# Residue replacements at the binder interface of a mitogen-activated protein kinase

The target is a mitogen-activated protein kinase from Mucoromycota, possibly a single domain of it, and the binder is a minibinder of 93 residues.

Target sequence: MSSMSVQDAVETLSFPYYDQGLKAVAISDRDGVTLVKCLSSTASPSILEQVLPTTFAVANAQASKLGLKKNKSIVSIFGLHQVVQLDQSPLIITMVANAHANTGALLDLGNALKEITQVIVNAMQKQQAGNGGVV

Starting binder, the first template: GVDELVAELLRRARGLLLEFESDGKRYILELAARPDDGTSRLIIALYEVPASDDPDPRDRPREQLYEPFPPDDETFQEFLEAALRLWLALREL

This is the structural model for those sequences.
């Protein structure tokens, strides 16, 4: 049926949000290796390189200890921008947008993107299973 | 310390809000300096909001969550330090 590359799927899902203030989207692993990156035409190419996935991972793990059960996302809102980060272990979704973008809409985009992260994770698991057979 | 870092960030920032999603619910953790009797102290406010189309987190109901933290103060301090390190990294975007 529909057959897209992961990059194409993320671009397609993200494109309508650029007019709503979205600047950038990335999917990375916990070591900070970027697997997918999409930028609006006005965003600096370096915008996502300043995000430290280990810093998010530590904050997210600590938030899960506060009695709020397992934390899955952190939204950081500043004067001119906001950052929405989702834990999709073993992957991390990061979205950067202007401060007045609708945070709920960004979370909806993030929810749609987690299906794509699952495709990536499933592909990684198939490679490991195929390589790990010993009989 | 952590209190000194928070005070420094609040002097430099317009507003510091962190939103969390946990178990299908959305929470806002707000850190602010509260002027009171000519002093300032760290105010921590936690709000629960629906995980739906909320266009402005500032209109959400407010319910402070101080008391679940005092019995486990070291865990809260570790969280606060981690959150502030995240904010510092993200503020420069």
């Amino acid at each position: 049926m529909s057959s897209m590359s992961v990059q194409d799927a993320v671009e397609t899902l993200s494109f309508p949000y650029y007019d709503q203030g979205l600047k950038a989207v990335a999917i990375s692993d916990r070591d900070g290796v970027t697997l997918v990156k999409c930028l609006s035409s006005t965003a600096s190419p370096s915008i996502l390189e300043q995000v430290l996935p280990t810093t998010f991972a530590v904050a997210n793990a600590q938030a899960s200890k506060l009695g709020l059960k397992k934390n899955k996302s952190i939204v950081s809102i500043f004067g001119l921008h906001q950052v929405v980060q989702l834990d999709q272990s073993p992957l991390i979704i990061t979205m950067v947008a202007n401060a007045h973008a609708n945070t709920g809409a960004l979370l909806d985009l993030g929810n749609a993107l987690k299906e794509i992260t699952q495709v990536i994770v499933n592909a990684m698991q198939k490679q490991q299973a195929g390589n790990g057979g010993v009989v | 310390g952590v209190d000194e870092l928070v005070a420094e960030l609040l002097r430099r920032a317009r507003g510091l809000l962190l939103e969390f999603e946990s178990d299908g619910k959305r929470y806002i953790l707000e850190l602010a300096a509260r002027p009171d009797d000519g002093t300032s102290r760290l105010i921590i406010a936690l709000y629960e909001v629906p995980a739906s189309d909320d266009p402005d987190p500032r209109d959400r109901p407010r319910e402070q969550l101080y008391e679940p933290f005092p019995p486990d103060d070291e865990t809260f301090q570790e969280f606060l330090e981690a959150a502030l390190r995240l904010w510092l990294a993200l503020r420069e975007l």

All structures and outcomes here are computed rather than measured, so experiments might show different effects on binding.

## The second helix and the adjoining strand

Trial 1 makes three replacements in the binder: arginine in place of Glu19 on the first strand, and methionine in place of Ala89 and arginine in place of Leu90 on the second helix. Glu19 lightly touches target Ser73, and Ala89 packs against target Leu52. Leu90 packs against target Val51, Phe78 and Val83, and its backbone hydrogen-bonds to His81. The modelled interface deteriorates sharply, and the template stays unchanged. The model settles on no reliable binding arrangement, so no new contacts can be read. A likely contributor is the charge that Arg90 brings to a largely nonpolar patch.

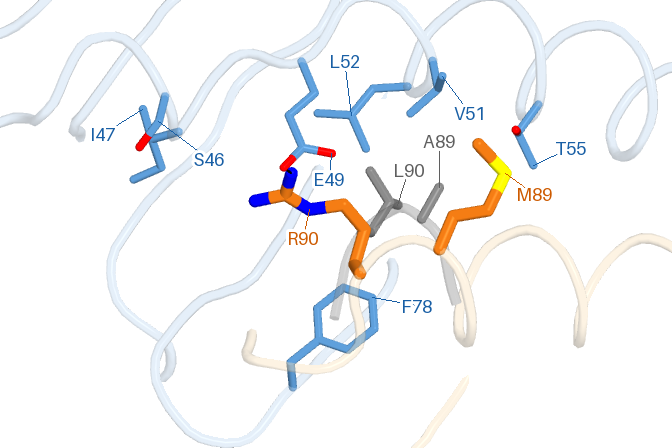
Close-up of arginine in place of Leu90 and methionine in place of Ala89, with the old side chains in gray, the new ones in orange and target residues including Val51, Leu52 and Phe78 in blue. Only one of the repeated predictions is pictured each time, with dashes for its possible hydrogen bonds; a bond that most other predictions lack is treated as absent in the text.

Trial 2 puts asparagine in place of Ser52 in a loop, and tyrosine in place of Phe76 and methionine in place of Arg85 on the second helix. Ser52 has no steady contact, Phe76 grazes target Leu66, and Arg85 grazes target Thr55. The modelled interface stays about as good as before, and the template is kept. Tyr76 still grazes Leu66, while Met85 loses its slight contact. Elsewhere, the backbone of Glu21 gains a hydrogen bond to target Asn71 and Pro57 gains packing on Ile77, but Leu18 loses its packing on Ile74. The small change probably reflects how little these three side chains contribute.

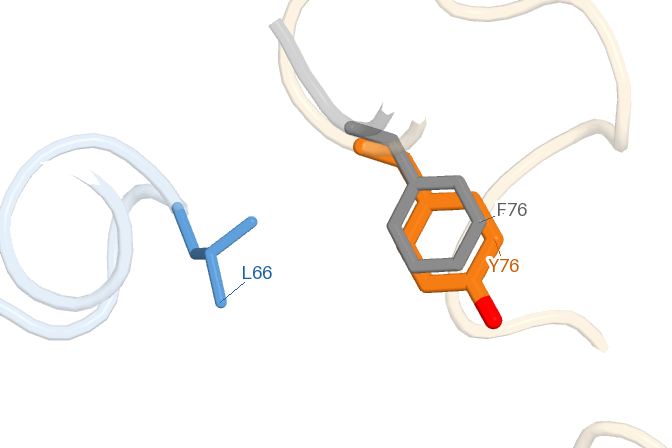
Close-up of tyrosine in place of Phe76, with target Leu66 drawn.

Trial 3 stays on the second helix, with aspartate in place of Glu78, lysine in place of Arg91 and glutamine in place of Glu92. Glu78 and Glu92 make only slight contacts, with target Gln62 and Gln50 respectively, whereas Arg91 packs against target Phe78. The modelled interaction gets weaker, so none of the three is carried forward. Asp78 keeps its slight contact, but Lys91 and Gln92 have no steady partner. Ala89 gains packing on Val51, and Leu93 loses His81. Arginine's flat charged end suits an aromatic ring better than lysine's does, which may explain part of the loss.

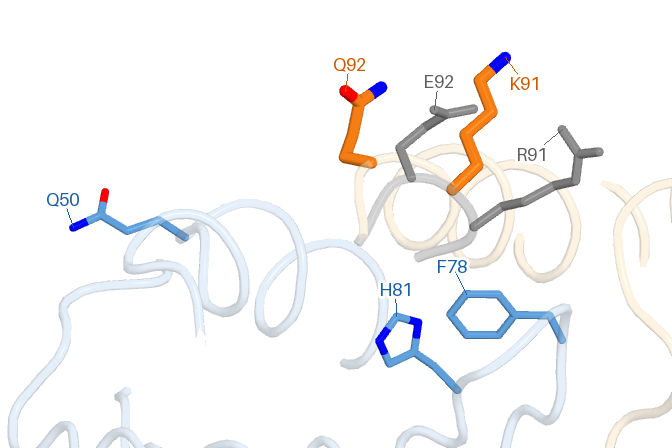
Close-up of lysine in place of Arg91 and glutamine in place of Glu92, with target Gln50, Phe78 and His81 drawn.

## The first strand and the neighbouring loops

Trial 4 combines tyrosine in place of Glu19, phenylalanine in place of Ala83 and methionine in place of Arg85. In the template all three old residues touch the target only lightly, at Ser73, Ala59 and Thr55 in turn. The modelled interface deteriorates, and the template stands. Tyr19 now packs against target Val75, Phe83 and Met85 still make slight contacts, and Leu86 no longer packs against Phe56. The new nonpolar contact does not compensate, perhaps because the negative charge of Glu19 is lost beside the target's Lys72.

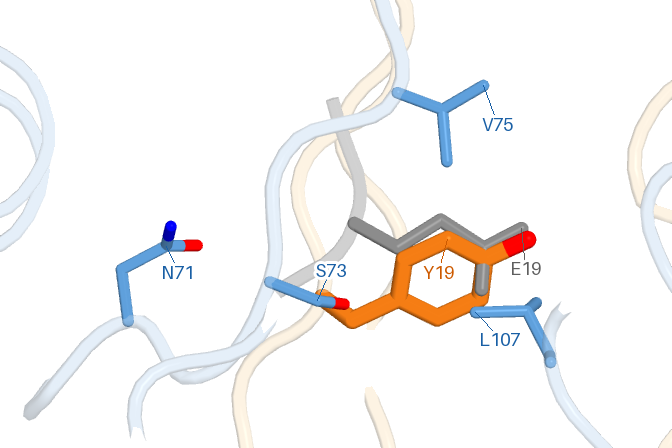
Close-up of tyrosine in place of Glu19, the old binder laid onto the new pose, with target Asn71, Ser73, Val75 and Leu107 drawn.

Trial 5 places serine at Asp23 and lysine at Pro57, both in loops, and proline at Phe79 on the second helix. Asp23 forms a salt bridge with target Lys69, Pro57 lightly touches target Thr103, and Phe79 packs against target Gln62, Ala63 and Leu66. The modelled interaction becomes far weaker, and the template is retained. With no dependable pose, the new contacts are unknown. The replacements remove both a charge partner for Lys69 and a large aromatic side chain, though the trial cannot separate their effects.

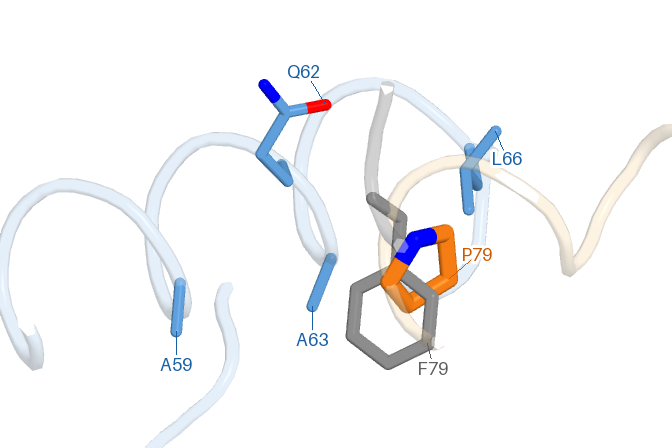
Close-up of proline in place of Phe79, with target Ala59, Gln62, Ala63 and Leu66 drawn.

## The strand and helix over the target's nonpolar surface

Trial 6 introduces phenylalanine in place of Leu18 on the first strand, tyrosine in place of Pro55 in a loop and histidine in place of Leu86 on the second helix. Leu18 packs against target Ile74, Pro55 grazes target Asn102, and Leu86 packs against target Thr55, Phe56 and Ile74. The modelled interface improves, and all three replacements enter the template. Phe18 packs on Ala63 as well as Ile74, while Tyr55 lightly touches Thr103 and Gly104. His86 keeps the packing of Leu86, adds Ala59, and hydrogen-bonds to Thr55, Gln85 and the backbone of Phe56. Arg14 gains packing on Ile77, and Leu93 loses Val96. Histidine is both aromatic and polar, so it can plausibly serve this mixed surface in two ways, but the gain belongs to the set.

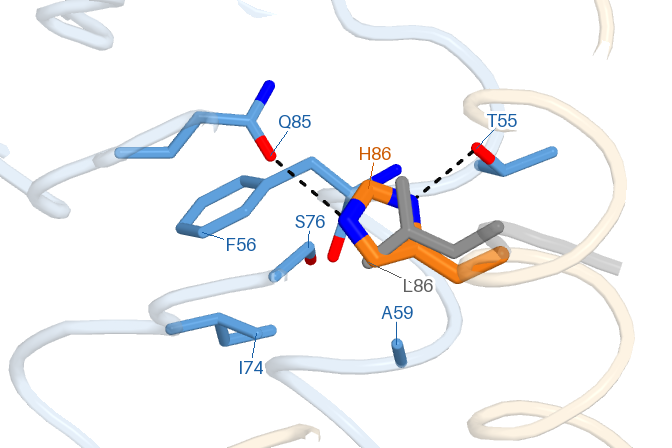
Close-up of histidine in place of Leu86, with target Thr55, Phe56, Ala59, Ile74, Ser76 and Gln85 drawn.

Trial 7 tests serine in place of Arg14, isoleucine in place of Phe79 and leucine in place of Ala89. In the current template Arg14 packs against target Ile77 and Phe78, Phe79 against Gln62, Ala63 and Leu66, and Ala89 only grazes Gln50 and Thr55. The modelled interface deteriorates severely, leaving the template as it is. The pose is too uncertain to show what the new residues touch. Serine is much shorter than arginine and isoleucine lacks an aromatic ring, so lost contact surface is a reasonable inference.

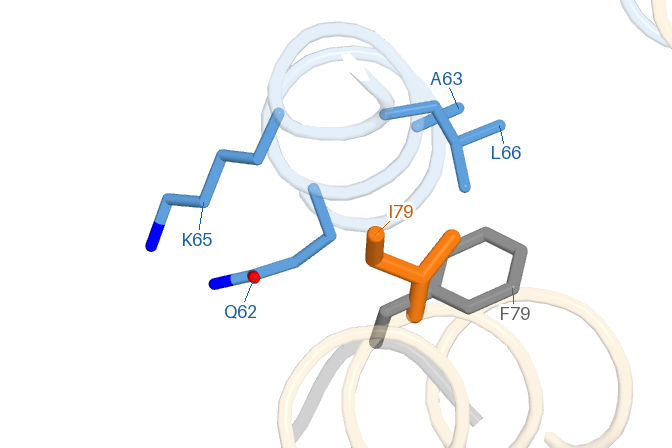
Close-up of isoleucine in place of Phe79, with target Gln62, Ala63, Lys65 and Leu66 drawn.

Trial 8 puts tyrosine in place of both Phe20 on the first strand and Leu29 on the second strand, with glycine in place of Ala82 on the second helix. Phe20 packs against target Ala63, Leu68 and Asn71, Leu29 lightly touches Leu66, and Ala82 packs against Val58 and Gln62. The modelled interaction gets much weaker, and no replacement is kept. Again the model finds no trustworthy arrangement. The added hydroxyl groups may fit poorly beside nonpolar residues such as Leu66 and Leu68, though glycine's missing side chain could matter as much.

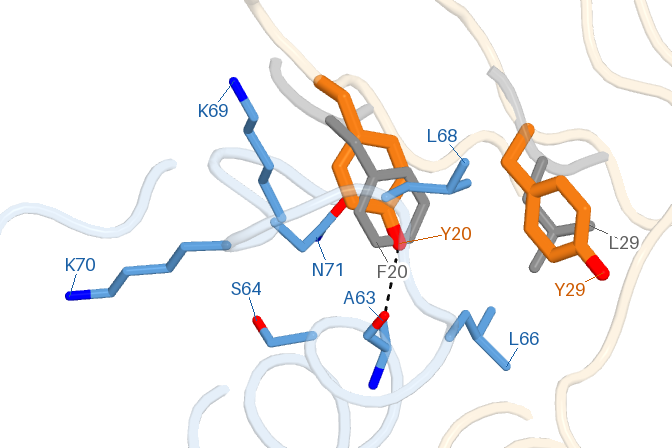
Close-up of tyrosine in place of Phe20 and Leu29, with target residues including Ala63, Leu66, Leu68 and Asn71 drawn.

## The loops and the paired strand

Trial 9 changes two loop residues, with tyrosine in place of Pro57 and isoleucine in place of Pro71. Pro57 packs against target Thr103, and Pro71 against target Leu66. There is little difference in the modelled interface, and the template remains in use. Tyr57 packs on Ile77 instead of Thr103, while Ile71 finds no steady partner. One nonpolar contact gained may roughly offset the others lost.

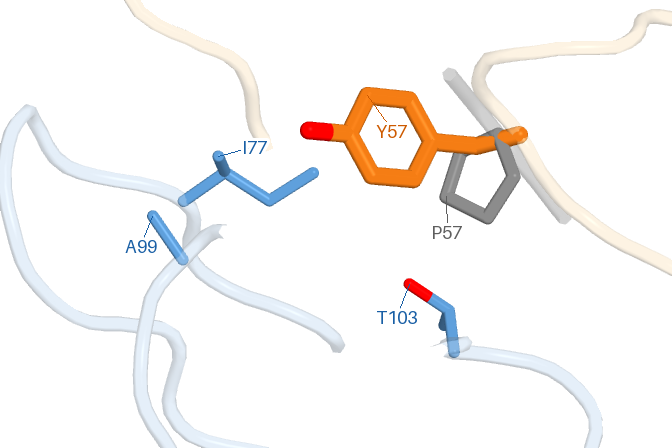
Close-up of tyrosine in place of Pro57, with target Ile77, Ala99 and Thr103 drawn.

Trial 10 alters the first strand alone: phenylalanine in place of Leu16, lysine in place of Glu19 and aspartate in place of Glu21. Leu16 packs against target Ile74 and Ser76. Glu19 hydrogen-bonds through its backbone to Asn71, Lys72 and Ser73, with a further hydrogen bond to Ser73, and Glu21 forms a salt bridge with Lys72. The modelled interaction weakens drastically, so the template is not updated. None of the new residues keeps a steady contact, Arg14 loses Ile77 and Phe78, and Leu17 loses Val75. Lys19 places a positive charge near the target's Lys72, and repulsion may contribute to this wide loss.

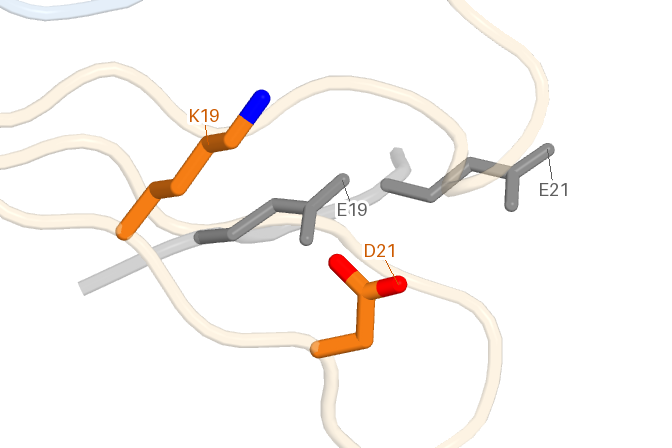
Close-up of lysine in place of Glu19 and aspartate in place of Glu21, the old binder laid onto the new pose, with no target residue close enough to be drawn.

## The second helix and its flanks

Trial 11 pairs isoleucine in place of Phe79 with tyrosine in place of Leu90. Phe79 packs against target Gln62, Ala63 and Leu66, and Leu90 against target Val51, Phe78 and Val83. The modelled interface is far worse, and the template persists. No pose is firm enough to reveal new contacts. Tyrosine is larger and more polar than leucine, which may suit this nonpolar patch badly, but the loss of the ring at position 79 is an equally open explanation.

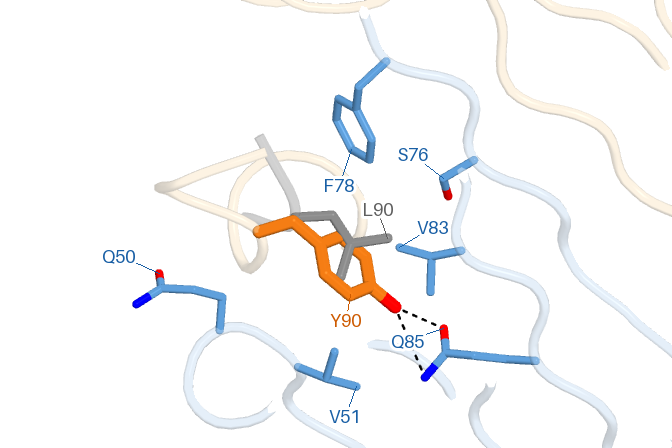
Close-up of tyrosine in place of Leu90, with target residues including Val51, Ser76, Phe78 and Val83 drawn.

Trial 12 brings valine in place of Pro57, isoleucine in place of Thr75 and phenylalanine in place of Ala83. Pro57 packs against target Thr103, Thr75 packs against target Lys65, and Ala83 grazes Ala59. The modelled interaction weakens, and all three are dropped. Val57 packs on Ile77, Ile75 only brushes Lys65, and Phe83 lightly touches Ala59 and Ile74. On the first strand, Arg14 loses Ile77 and Leu16 loses Ile74. These lost nonpolar contacts fit the result, but no single replacement can be blamed.

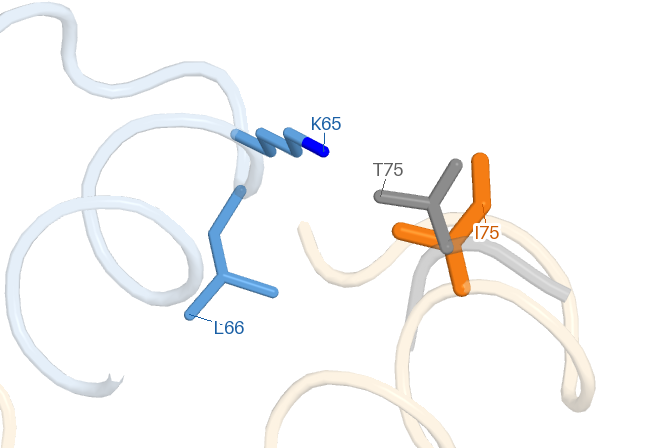
Close-up of isoleucine in place of Thr75, with target Lys65 and Leu66 drawn.

Trial 13 sets glutamine in place of Leu17, asparagine in place of His86 and proline in place of Leu93, near the end of the chain. Leu17 pairs with target Val75 through the backbone and packs on it. His86 makes the hydrogen bonds and packing gained in Trial 6, and Leu93 packs against Ile47, Gln50 and Val51. The modelled interface deteriorates, and the template holds. Gln17 keeps the backbone pairing but not the packing, Asn86 packs only on Ala59, and Pro93 packs on Ile47 and His81. Glu92 gains packing on Phe78 and side-chain hydrogen bonds to the backbones of Gly79 and Leu80, while Leu16 loses Ile74. Asparagine is polar but lacks histidine's ring, a plausible part of the loss.

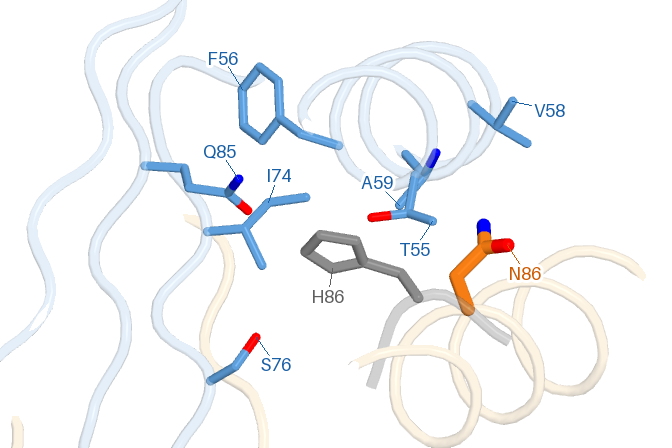
Close-up of asparagine in place of His86, with target residues including Thr55, Phe56, Ala59, Ile74 and Gln85 drawn.

Trial 14 substitutes proline for Glu19, asparagine for Asp56 and tyrosine for Pro71. Glu19 has the backbone pairing described in Trial 10, Asp56 lightly touches target Asn102 and Thr103, and Pro71 packs against Leu66. The modelled interaction is weaker, and the template does not change. Pro19 keeps a backbone hydrogen bond to Ser73 and packs on Ser73, Val75 and Leu107. Asn56 grazes His100, and Tyr71 has no steady contact. Leu17 gains Ile77 and Phe20 gains Lys69, but Phe20 loses Ala63 and Asn71, and Leu46 loses Leu68. Proline can form fewer backbone hydrogen bonds than other residues, which probably hurts in a paired strand.

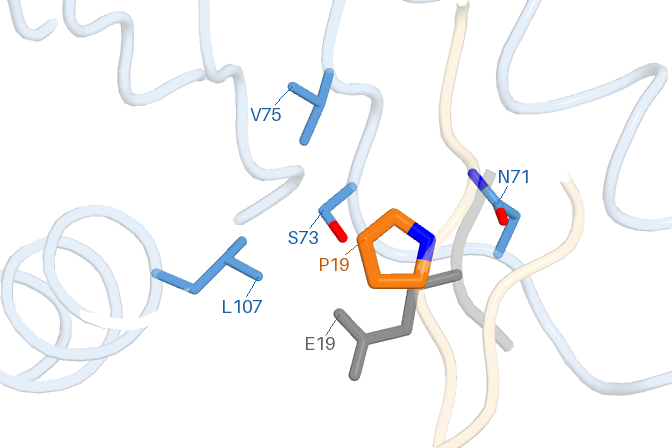
Close-up of proline in place of Glu19, with target Asn71, Ser73, Val75 and Leu107 drawn.

## The strand centre, the loop and the helix end

Trial 15 exchanges Leu16 for isoleucine, Leu17 for tyrosine and Leu90 for valine. Leu16 packs against target Ile74 and Ser76, Leu17 pairs with and packs on Val75, and Leu90 packs against Val51, Phe78 and Val83. The modelled interface improves, and the template takes up all three. Ile16 keeps both contacts, Tyr17 keeps the backbone pairing and packs on Ile77 as well as Val75, and Val90 packs on Ser76 and Val83. Ala89 gains Val51, while His86 loses Ala59. Tyrosine's larger aromatic surface may help to cover the target strand, though the trial does not isolate it.

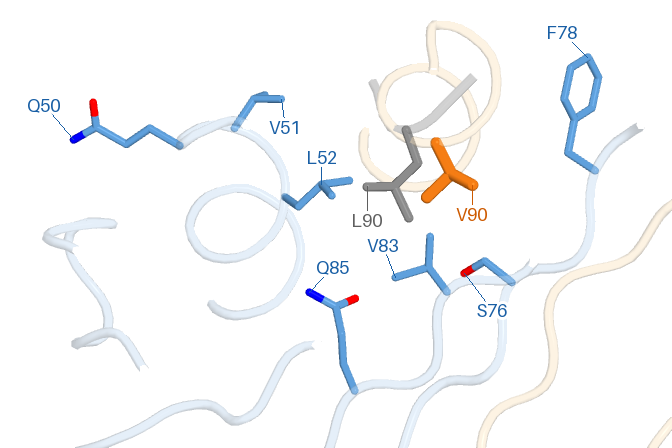
Close-up of valine in place of Leu90, with target residues including Val51, Ser76, Phe78 and Val83 drawn.

Trial 16 has leucine in place of Asp56 in the loop and proline in place of Arg85 on the second helix. Asp56 has no steady contact in this template, and Arg85 only grazes target Thr55. The modelled interaction gets stronger, and both replacements are carried forward. Leu56 packs against Val75 and Thr103, and Pro85 still grazes Thr55. The side chain of Arg14 hydrogen-bonds to the backbone of Ala99, and Ile16 and Val90 gain packing on Phe78. In exchange, Ile16 loses Ile74, Tyr17 loses Ile77, and Tyr55 loses a backbone pairing with Gly104. A nonpolar side chain at position 56 can cover Val75 in a way that aspartate does not, which is a likely part of the gain.

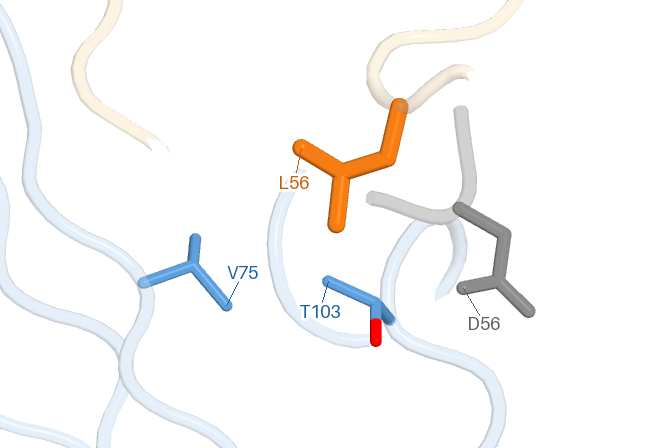
Close-up of leucine in place of Asp56, with target Val75 and Thr103 drawn.

Trial 17 installs glutamate in place of Pro50 and proline in place of Asp54, both in loops, and alanine in place of Trp87 on the second helix. Pro50 and Asp54 have no steady contact, and Trp87 lightly touches target Ser76 and Phe78. The modelled interface improves, and the template adopts the three replacements. Glu50 and Pro54 still lack steady partners, and Ala87 only grazes Phe78. Leu10 replaces Leu9 in packing on Phe78, Ser22 gains Leu68, and Thr75 gains Lys65, while Arg14 loses its hydrogen bond to Ala99. The smaller alanine may leave room around Phe78, but the contacts do not clearly explain the gain.

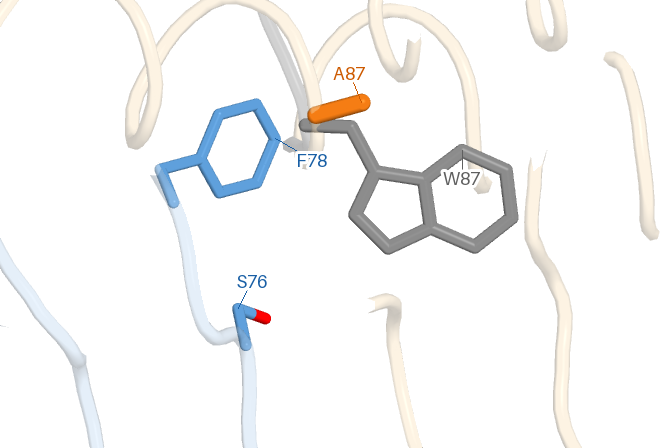
Close-up of alanine in place of Trp87, with target Ser76 and Phe78 drawn.

## The final design

The template after Trial 17 is the best design overall, and its predicted interface is far better than that of the starting binder.

Final binder: GVDELVAELLRRARGIYFEFESDGKRYILELAARPDDGTSRLIIALYEVEASDPYLPRDRPREQLYEPFPPDDETFQEFLEAALPHALAVREL

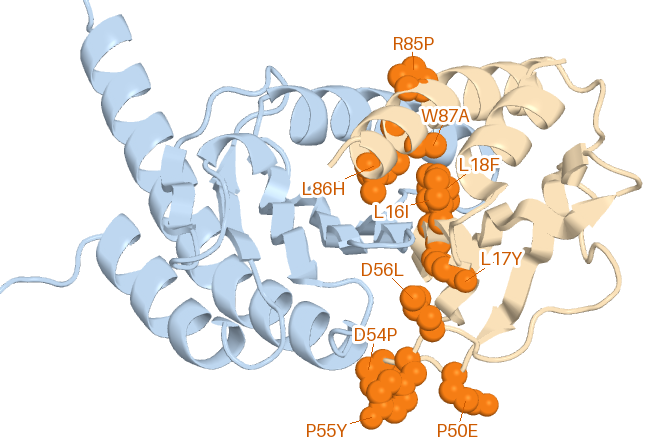
The whole final complex, with the target in pale blue, the binder in pale orange and the side chains that differ from the start as orange spheres.

## What this target wants from a binder

The predictions favor a binder with two main contact surfaces: a first strand paired with target residues 71 to 77, and a second helix lying over a largely nonpolar surface.

On the strand, the backbone pairing at positions 14, 15, 17 and 19 is worth preserving. Position 16 favors a branched nonpolar residue, while positions 17 and 18 accept aromatic ones. Phe20 is best left alone. Glu19 is best kept too: arginine, lysine, tyrosine and proline there all accompany weaker predictions. Glu21 offers a charge partner to Lys72. Near the target's lysines, added positive charge is a risk.

On the helix, Phe79 fills the area around Gln62, Ala63 and Leu66, and neither isoleucine nor proline is a promising substitute. Position 90 favors a compact nonpolar side chain, since valine fares well where arginine and tyrosine do not. Histidine at position 86 combines packing with hydrogen bonding, and asparagine seems a poorer choice. Small alanines at 82 and 89 are best kept, as is Arg91 against Phe78.

The loops are more forgiving. Leucine at position 56 looks useful, whereas Pro71 can lose its contact with Leu66 at little apparent cost, at least when isoleucine replaces it.

Because every trial combines replacements, these preferences for single positions remain inferences, and the predicted gains belong most safely to the sets in which they arose.